The target is a Dabb family protein from Nocardioides.

Target sequence: MSNDRVLRHVILFRLHEGADADRALELLRSFRPPGTLKWVIERSVDERKGVVIVEDSTFVDEAALDAFRVSPDHAEAVAFMRDNADWTVGDWWE

Starting antibody Fv, numbered sequentially along each chain: VH: QVQLVQSGAEVKKPGASVKVSCKASGYTSPFAEVHWVRQAPGQGLEWMGRIYPDDGITKYAPRLQDRVTMTRDTSTSTVYMELSSLRSEDTAVYYCAREEYSPYGSKFVWGQGTTVTVSS VL: DVVMTQSPLSLPVTLGQPASISCKSSQSFLYAGASTYINWFQQRPGQSPRRLIYKASTRASGVPDRFSGSGSGTDFTLKISRVEAEDVGVYYCMQYFATPSTFGQGTRLEIK

A model of the two together, with the target as the first chain:
């Protein structure tokens, strides 16, 4: 079942007030994990409730997403966003 | 299927640069990543880095990151690897290798290789 | 860097007999999804490499079923159930979970 479908992984990061948005974009853009069919990191045009960064990605399977989550190449971005943002995740099969 | 055709052999002097091209032809997927791998004479394989052709994002081997640059031209389905400040130990066959993803698995195709000889 | 250590480095085999090649990593791939990034390649004399196995155990399209891969953690194995003359060449394992991606040293398979 999972072999016929890809995994969409979408995050909306709401940056804390005063957080460095350019740095967040740089860190998130600096490492595209293997196994991605789509990798989009963009700042939202709608900022009525603050700065939002969108991570819109598609992984070949769940194993690739799981590997990304624990990748040492992603660790700096994780640390920065943990200190500077709140987020909401949407994952679904397509 | 996809085929990768690389540029021809190069002979360079120490201190020069070389730029190798890798053109994808045939039916190609937009969901791809391209690796560059080199093989010195009689030696094994060494990974140099990768590039995603769709957005140009790269990751380089730390040993080479000061000297290697990978780029792409989406209009010609071509990726490039440039290695600067060449030394004799950079003499090798340089391969591009393309992984393409699909719901049915992945395909992994190698170019024919480009011999780069660095000699004084 | 993750070091991938292959054994044996030289593997003479009688036609029709099985062959087994070991690849051991200096770091564990027990994380969920980490073995997704284990490949096996074959390089015949004078040719470019080709992929035989990916995700540690999935046979690539067009690869004969006499080739199989297995393993997890630090230990990975490529097996050829019945060696044929066309199998002569050098075999490499590769990880690309951690940067830099790394290959084993290669195992030269020869018909004796």
């Amino acid at each position: 079942m999972s072999n016929d479908r890809v995994l969409r992984h979408v995050i909306l990061f709401r940056l804390h007030e005063g957080a460095d948005a350019d740095r967040a974009l740089e860190l998130l853009r600096s490492f595209r994990p293997p196994g991605t069919l789509k990798w989009v990191i963009e700042r939202s045009v709608d900022e009525r409730k603050g700065v939002v960064i969108v991570e819109d990605s598609t992984f070949v399977d769940e194993a690739a997403l799981d590997a990304f989550r624990v990748s040492p190449d992603h660790a700096e971005a994780v640390a920065f966003m943990r200190d500077n943002a709140d987020w909401t995740v949407g994952d679904w099969w397509e | 299927q996809v085929q990768l055709v690389q540029s021809g052999a190069e002979v360079k002097k120490p201190g020069a640069s070389v730029k190798v091209s890798c053109k994808a032809s045939g039916y190609t997927s937009p969901f791809a990543e391209v690796h560059w791998v080199r093989q010195a004479p009689g030696q094994g394989l060494e990974w140099m880095g990768r590039i995603y052709p769709d957005d140009g994002i790269t990751k380089y081997a730390p040993r080479l990151q000061d000297r290697v640059t990978m780029t792409r031209d989406t209009s010609t389905s071509t990726v490039y690897m440039e290695l600067s400040s060449l030394r004799s130990e950079d003499t090798a066959v340089y391969y591009c290798a393309r992984e393409e993803y699909s719901p049915y698995g992945s395909k992994f195709v190698w170019g024919q290789g480009t011999t780069v000889t660095v000699s004084s | 860097d993750v070091v991938m250590t292959q054994s044996p480095l030289s593997l003479p085999v009688t036609l029709g007999q099985p062959a087994s090649i070991s690849c051991k990593s200096s770091q564990s791939f027990l994380y969920a999804g980490a073995s997704t990034y284990i490949n096996w390649f074959q390089q015949r004399p004078g040719q470019s490499p080709r992929r035989l196995i990916y995700k540690a155990s999935t046979r690539a399209s067009g690869v004969p079923d006499r080739f199989s891969g297995s393993g997890s953690g630090t230990d990975f194995t490529l097996k050829i159930s019945r060696v044929e003359a066309e199998d002569v060449g050098v075999y490499y394992c590769m990880q690309y979970f951690a940067t830099p991606s790394t290959f084993g040293q290669g195992t030269r398979l020869e018909i004796k």

Nothing here is measured; every structure and every effect on binding is a prediction.

## Design 1: VL A32->Y

VL A32, in CDR-L1, rests against target D66. Our model estimates that A32->Y diminishes binding relative to the starting design. The tyrosine variant cannot be placed with confidence, but a plausible reason is that a large ring does not fit where a methyl group sits.

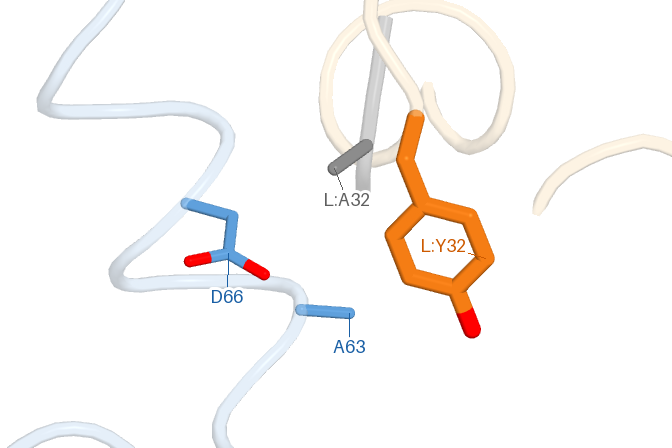
VL A32->Y near target A63 and D66, with the old side chain in gray, the new one in orange and target residues in blue. Throughout, dashed lines are the polar contacts of just the one model drawn; some don't hold up in repeat predictions, and the text doesn't count them.

## Design 2: VH R50->M

VH R50, in CDR-H2, hydrogen-bonds to the backbone of target R32. In our computational screen, R50->M is predicted to weaken binding greatly. No reliable structure emerges. Methionine's side chain cannot donate a hydrogen bond and carries no charge, and either loss could matter.

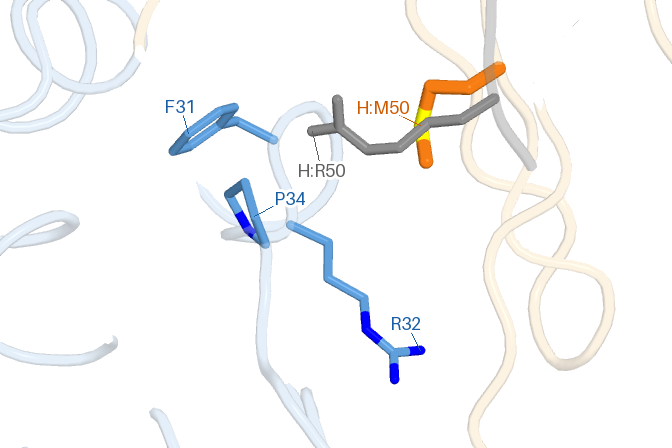
VH R50->M beside target F31, R32 and P34.

## Design 3: VH Y52->V

VH Y52, also in CDR-H2, lies against target R32 and hydrogen-bonds to the backbone of R32 and P33. Here Y52->V sharply lowers predicted binding. The new contacts are uncertain, but valine is probably too short to cover this target loop.

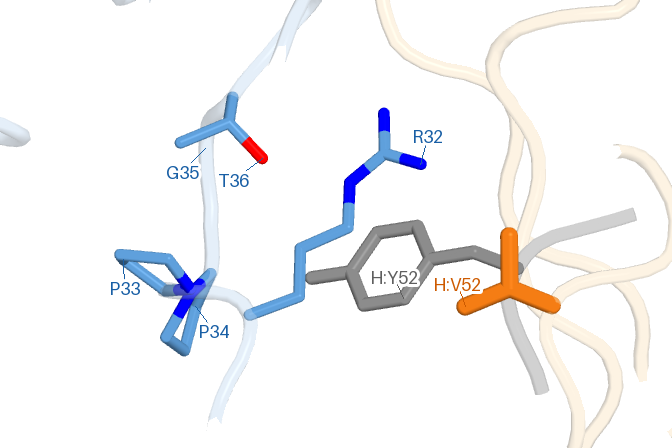
VH Y52->V at target residues R32 to T36.

## Design 4: VH I57->D

Consider I57->D, which replaces a CDR-H2 side chain that leans on target R32. Relative to the best design so far, still the starting one, predicted affinity is much lower. No dependable binding mode is found. Although aspartate complements arginine's charge, nonpolar contact may be worth more here.

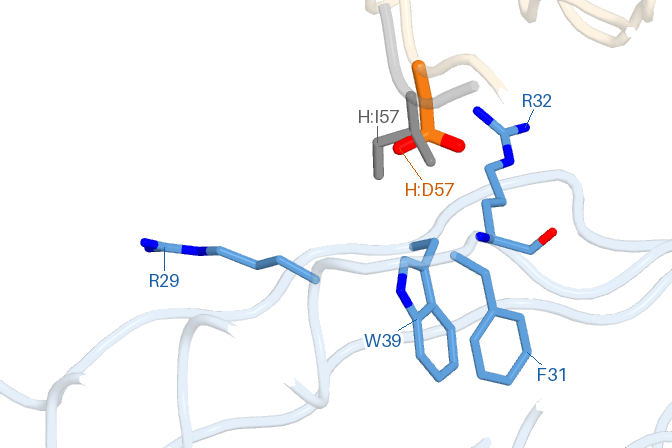
VH I57->D near target R29, F31, R32 and W39.

## Design 5: VL Y37->V

VL Y37, in CDR-L1, touches target P34 and A67 and hydrogen-bonds to the P34 backbone. Our model estimates that Y37->V hardly changes binding, and it is not kept. Valine only grazes A67, while VL Y31 picks up contact with target D66. Either that compensates, or the original contacts contribute little.

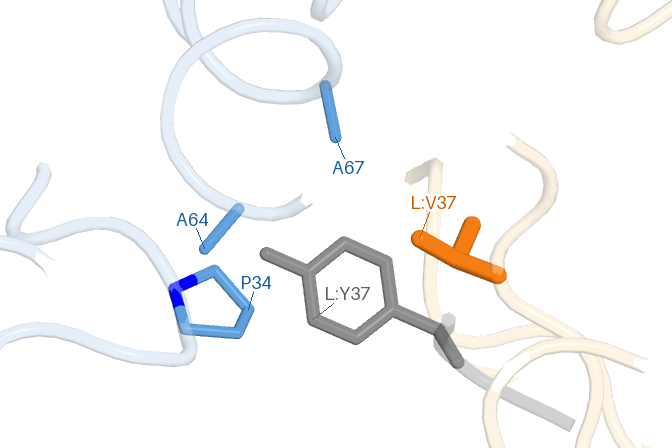
VL Y37->V near target P34, A64 and A67.

## Design 6: VL F97->Y

VL F97, in CDR-L3, nestles against target A67, V70, S71 and P72. In our screen, F97->Y is predicted to weaken binding. The variant's placement is uncertain. Tyrosine adds only a hydroxyl, which may crowd this largely nonpolar patch or be buried without a partner.

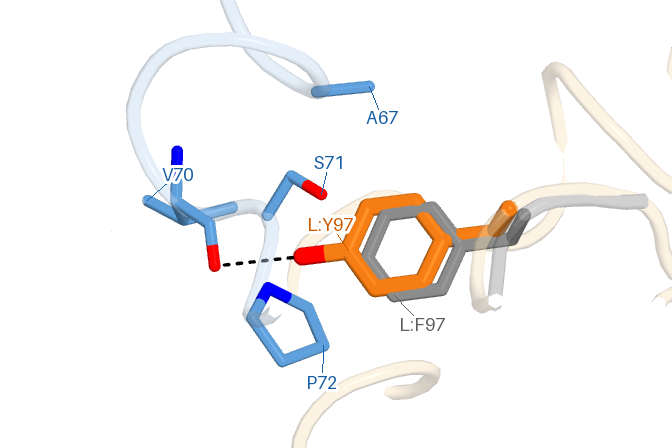
VL F97->Y with target A67, V70, S71 and P72.

## Design 7: VH Y52->D

Y52->D puts a small acid in place of the ring that meets target R32 and P33. Here the substitution lowers computed binding severely. There is no trustworthy structure to inspect, but a negative charge near R32 apparently cannot replace a broad aromatic surface.

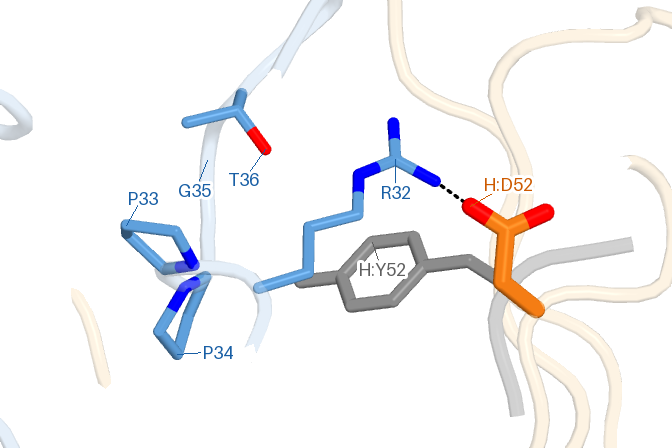
VH Y52->D at target residues R32 to T36.

## Design 8: VL Y37->L

Consider Y37->L, at the tyrosine spanning target P34 and A67. Relative to the best design so far, expected affinity is about the same, so tyrosine stays. Leucine retains only the A67 contact; VH Y104 gains contact with target D4, and VL A32 loses target D66. Reaching P34 from this position seems dispensable.

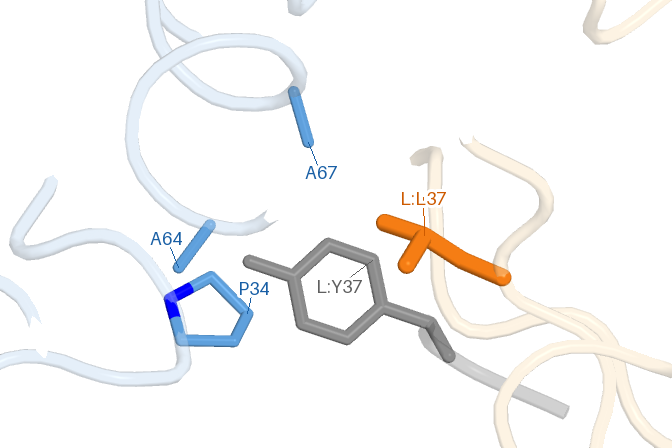
VL Y37->L near target P34, A64 and A67.

## Design 9: VH Y52->N

Y52->N swaps the tyrosine bonded to the target backbone at R32 and P33 for a small amide. Our model estimates that this greatly diminishes binding. The new contacts cannot be assigned. Asparagine can form hydrogen bonds, but it likely lacks the ring's reach and packing area.

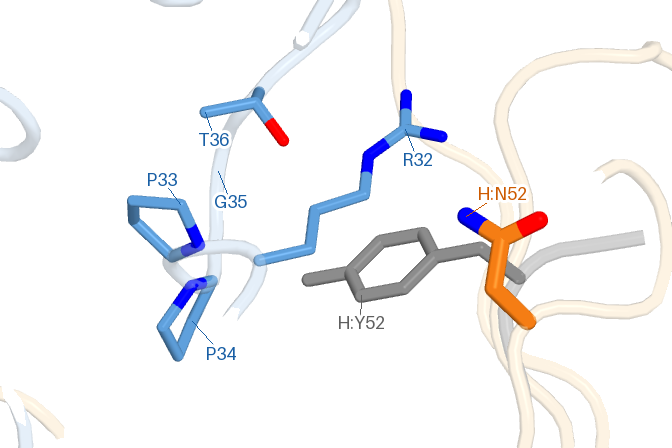
VH Y52->N at target residues R32 to T36.

## Design 10: VH D55->E

VH D55, in CDR-H2, forms a salt bridge with target R32. In our screen, D55->E is predicted to weaken binding drastically. No convincing complex results. Glutamate keeps the charge but adds a methylene, which suggests that the salt bridge, or the loop carrying it, needs precise geometry.

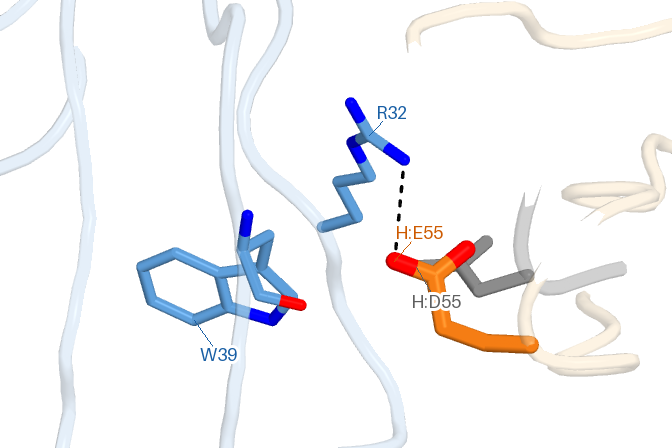
VH D55->E near target R32 and W39.

## Design 11: VH Y52->R

Y52->R replaces the ring lying along target R32 with a long, positively charged side chain. Here predicted binding falls steeply. The arrangement is unresolved; repulsion from R32 may add to the cost of losing the ring.

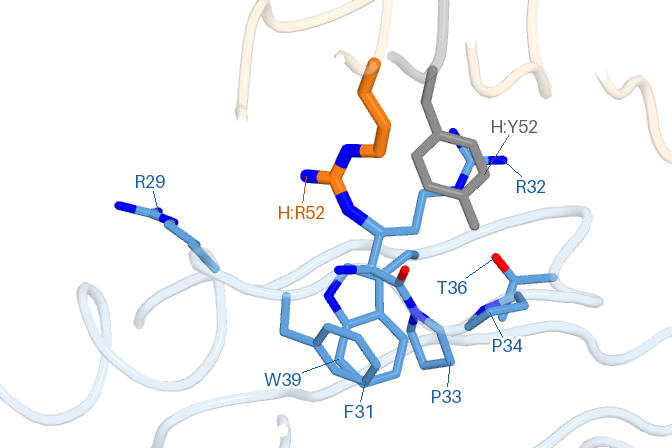
VH Y52->R among target residues including F31, R32, P33 and W39.

## Design 12: VH F31->N

Consider F31->N in CDR-H1, where the phenylalanine touches target L37. Relative to the best design so far, predicted affinity is raised, and the substitution is carried forward. Asparagine also touches L37, so the contacts do not explain the gain. A smaller, polar residue may simply sit more comfortably here.

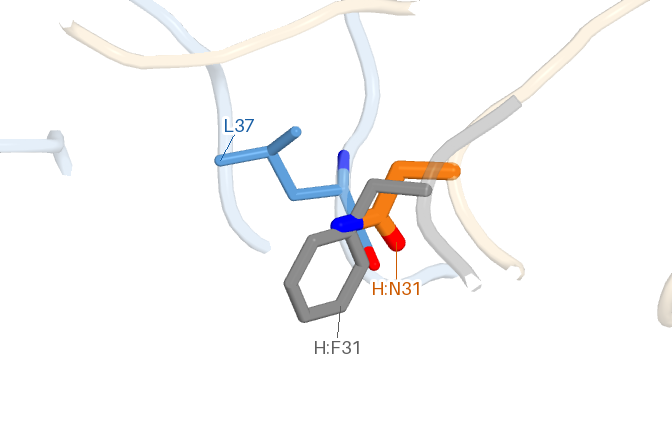
VH F31->N beside target L37.

## Design 13: VH D55->A

D55->A removes the carboxylate paired with target R32. Our model estimates that binding is greatly diminished compared with the best design so far, which now carries VH N31. The variant has no reliable placement. Together with the glutamate result, this suggests that both charge and length matter.

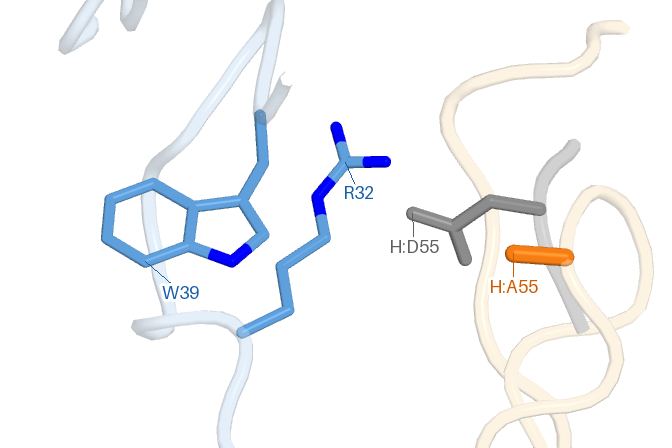
VH D55->A near target R32 and W39.

## Design 14: VH Y52->W

Y52->W enlarges the ring that covers target R32 and bonds to the R32 and P33 backbone. In our screen, it is predicted to strengthen binding, and it joins VH N31 in the best design so far.

Tryptophan keeps the packing and backbone hydrogen bond at R32 but gives up the bond to P33. Also lost are the hydrogen bonds from VH Y101 to target G35 and VL Y37 to target P34, and the contact of VH P103 with target D4. A broader aromatic face against arginine may outweigh these losses, consistent with the poor showing of valine, aspartate, asparagine and arginine here.

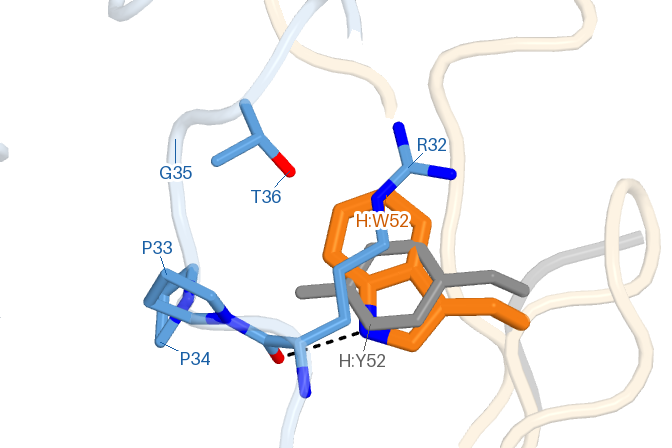
VH Y52->W at target residues R32 to T36.

## Design 15: VH I57->D

With VH N31 and W52 in place, VH I57 still rests on target R32. Here I57->D lowers predicted binding, so isoleucine stays. The aspartate hydrogen-bonds to the R32 backbone, VH R50 regains its own bond to that backbone, and VH K59 bonds to the backbone of target S30. These additions apparently do not repay the lost packing or the cost of placing another acid beside VH D54 and D55.

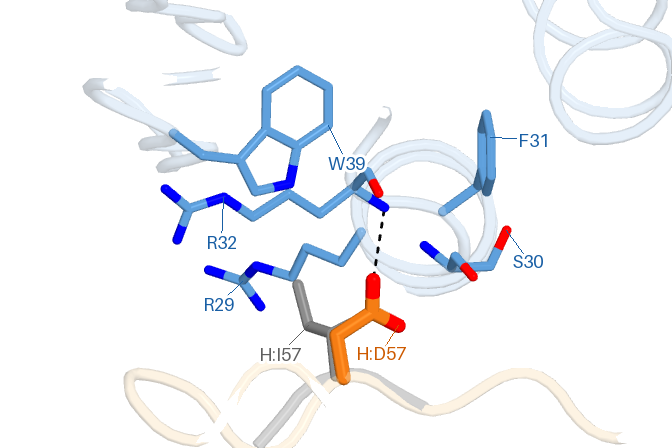
VH I57->D near target R29, S30, F31, R32 and W39.

## Design 16: VH E99->Q

Consider E99->Q, at a CDR-H3 residue with no persistent target contact. Relative to the best design so far, computed affinity is raised, and the substitution is kept. Glutamine makes no lasting contact either, so contacts offer no explanation. Removing the charge might help the loop settle into its binding shape.

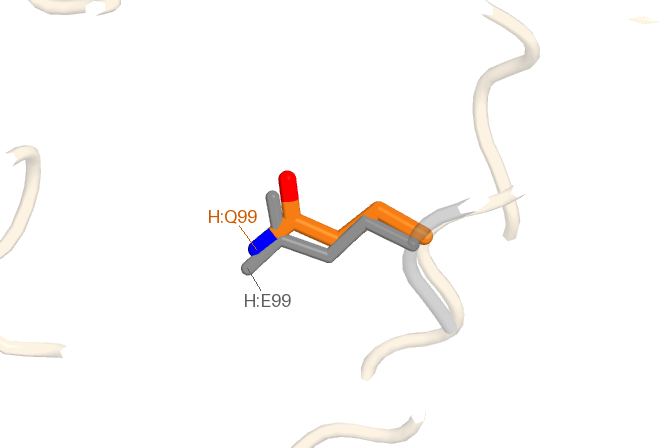
VH E99->Q, with no target residue close enough to draw.

## Design 17: VL Y37->F

In the best design so far, VL Y37 touches target P34 and A67 without a hydrogen bond. Our model estimates that Y37->F leaves binding essentially unchanged, and it is not adopted. Phenylalanine keeps both contacts, suggesting that the hydroxyl adds little.

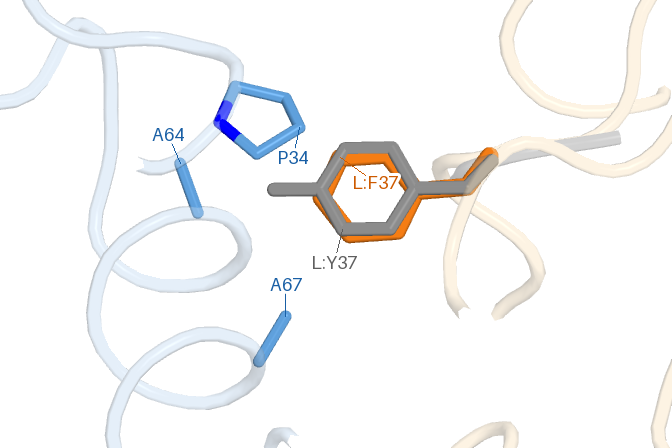
VL Y37->F near target P34, A64 and A67.

## Design 18: VL T99->S

VL T99, in CDR-L3, hydrogen-bonds to target D73 through its backbone and side chain. In our screen, T99->S is predicted to leave binding about the same, so threonine remains. Serine preserves these bonds, while VH K59 trades contact with target F31 for a salt bridge to D73. Threonine's methyl group appears unnecessary.

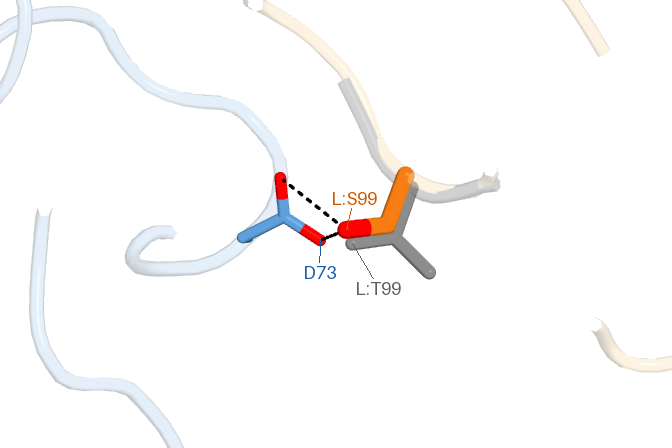
VL T99->S beside target D73.

## The best design overall

The best design carries VH F31->N + Y52->W + E99->Q. It is predicted to bind far better than the starting design, and its interface is modelled with confidence.

Final sequence: VH: QVQLVQSGAEVKKPGASVKVSCKASGYTSPNAEVHWVRQAPGQGLEWMGRIWPDDGITKYAPRLQDRVTMTRDTSTSTVYMELSSLRSEDTAVYYCARQEYSPYGSKFVWGQGTTVTVSS VL: DVVMTQSPLSLPVTLGQPASISCKSSQSFLYAGASTYINWFQQRPGQSPRRLIYKASTRASGVPDRFSGSGSGTDFTLKISRVEAEDVGVYYCMQYFATPSTFGQGTRLEIK

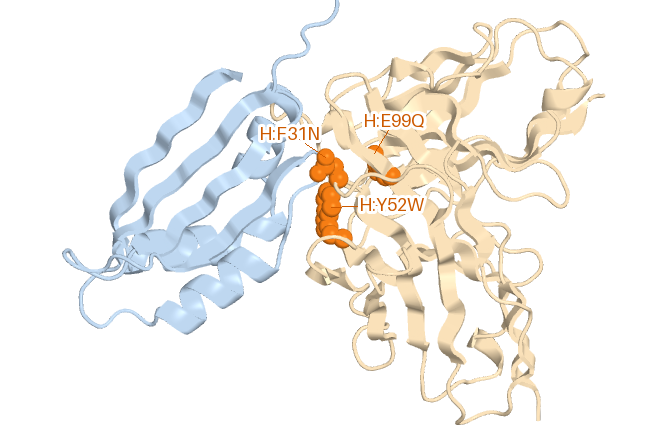
The final complex, with the target in pale blue, the binder in pale orange and the side chains that differ from the start as orange spheres.

## What this target wants from a binder

The predictions favor a close fit between CDR-H2 and target R32. That means a large aromatic at VH 52, preferably tryptophan, aspartate at VH 55, nonpolar isoleucine at VH 57 and arginine retained at VH 50. VH D54 also pairs with R32, and VL K55 with target D61, although neither is varied here.

Against the target's helical surface, they favor a small residue at VL 32 and phenylalanine at VL 97. VL 37 accepts valine, leucine or phenylalanine in place of tyrosine, and either threonine or serine at VL 99 serves target D73. Neutral amides are preferred to the starting residues at VH 31 and VH 99, for reasons the contacts do not reveal.

The predictions disfavor removing the ring at VH 52, lengthening or deleting the acid at VH 55, adding an acid at VH 57, and placing tyrosine at VL 32 or VL 97. Around target R32, they appear to reward good packing more than additional hydrogen bonds.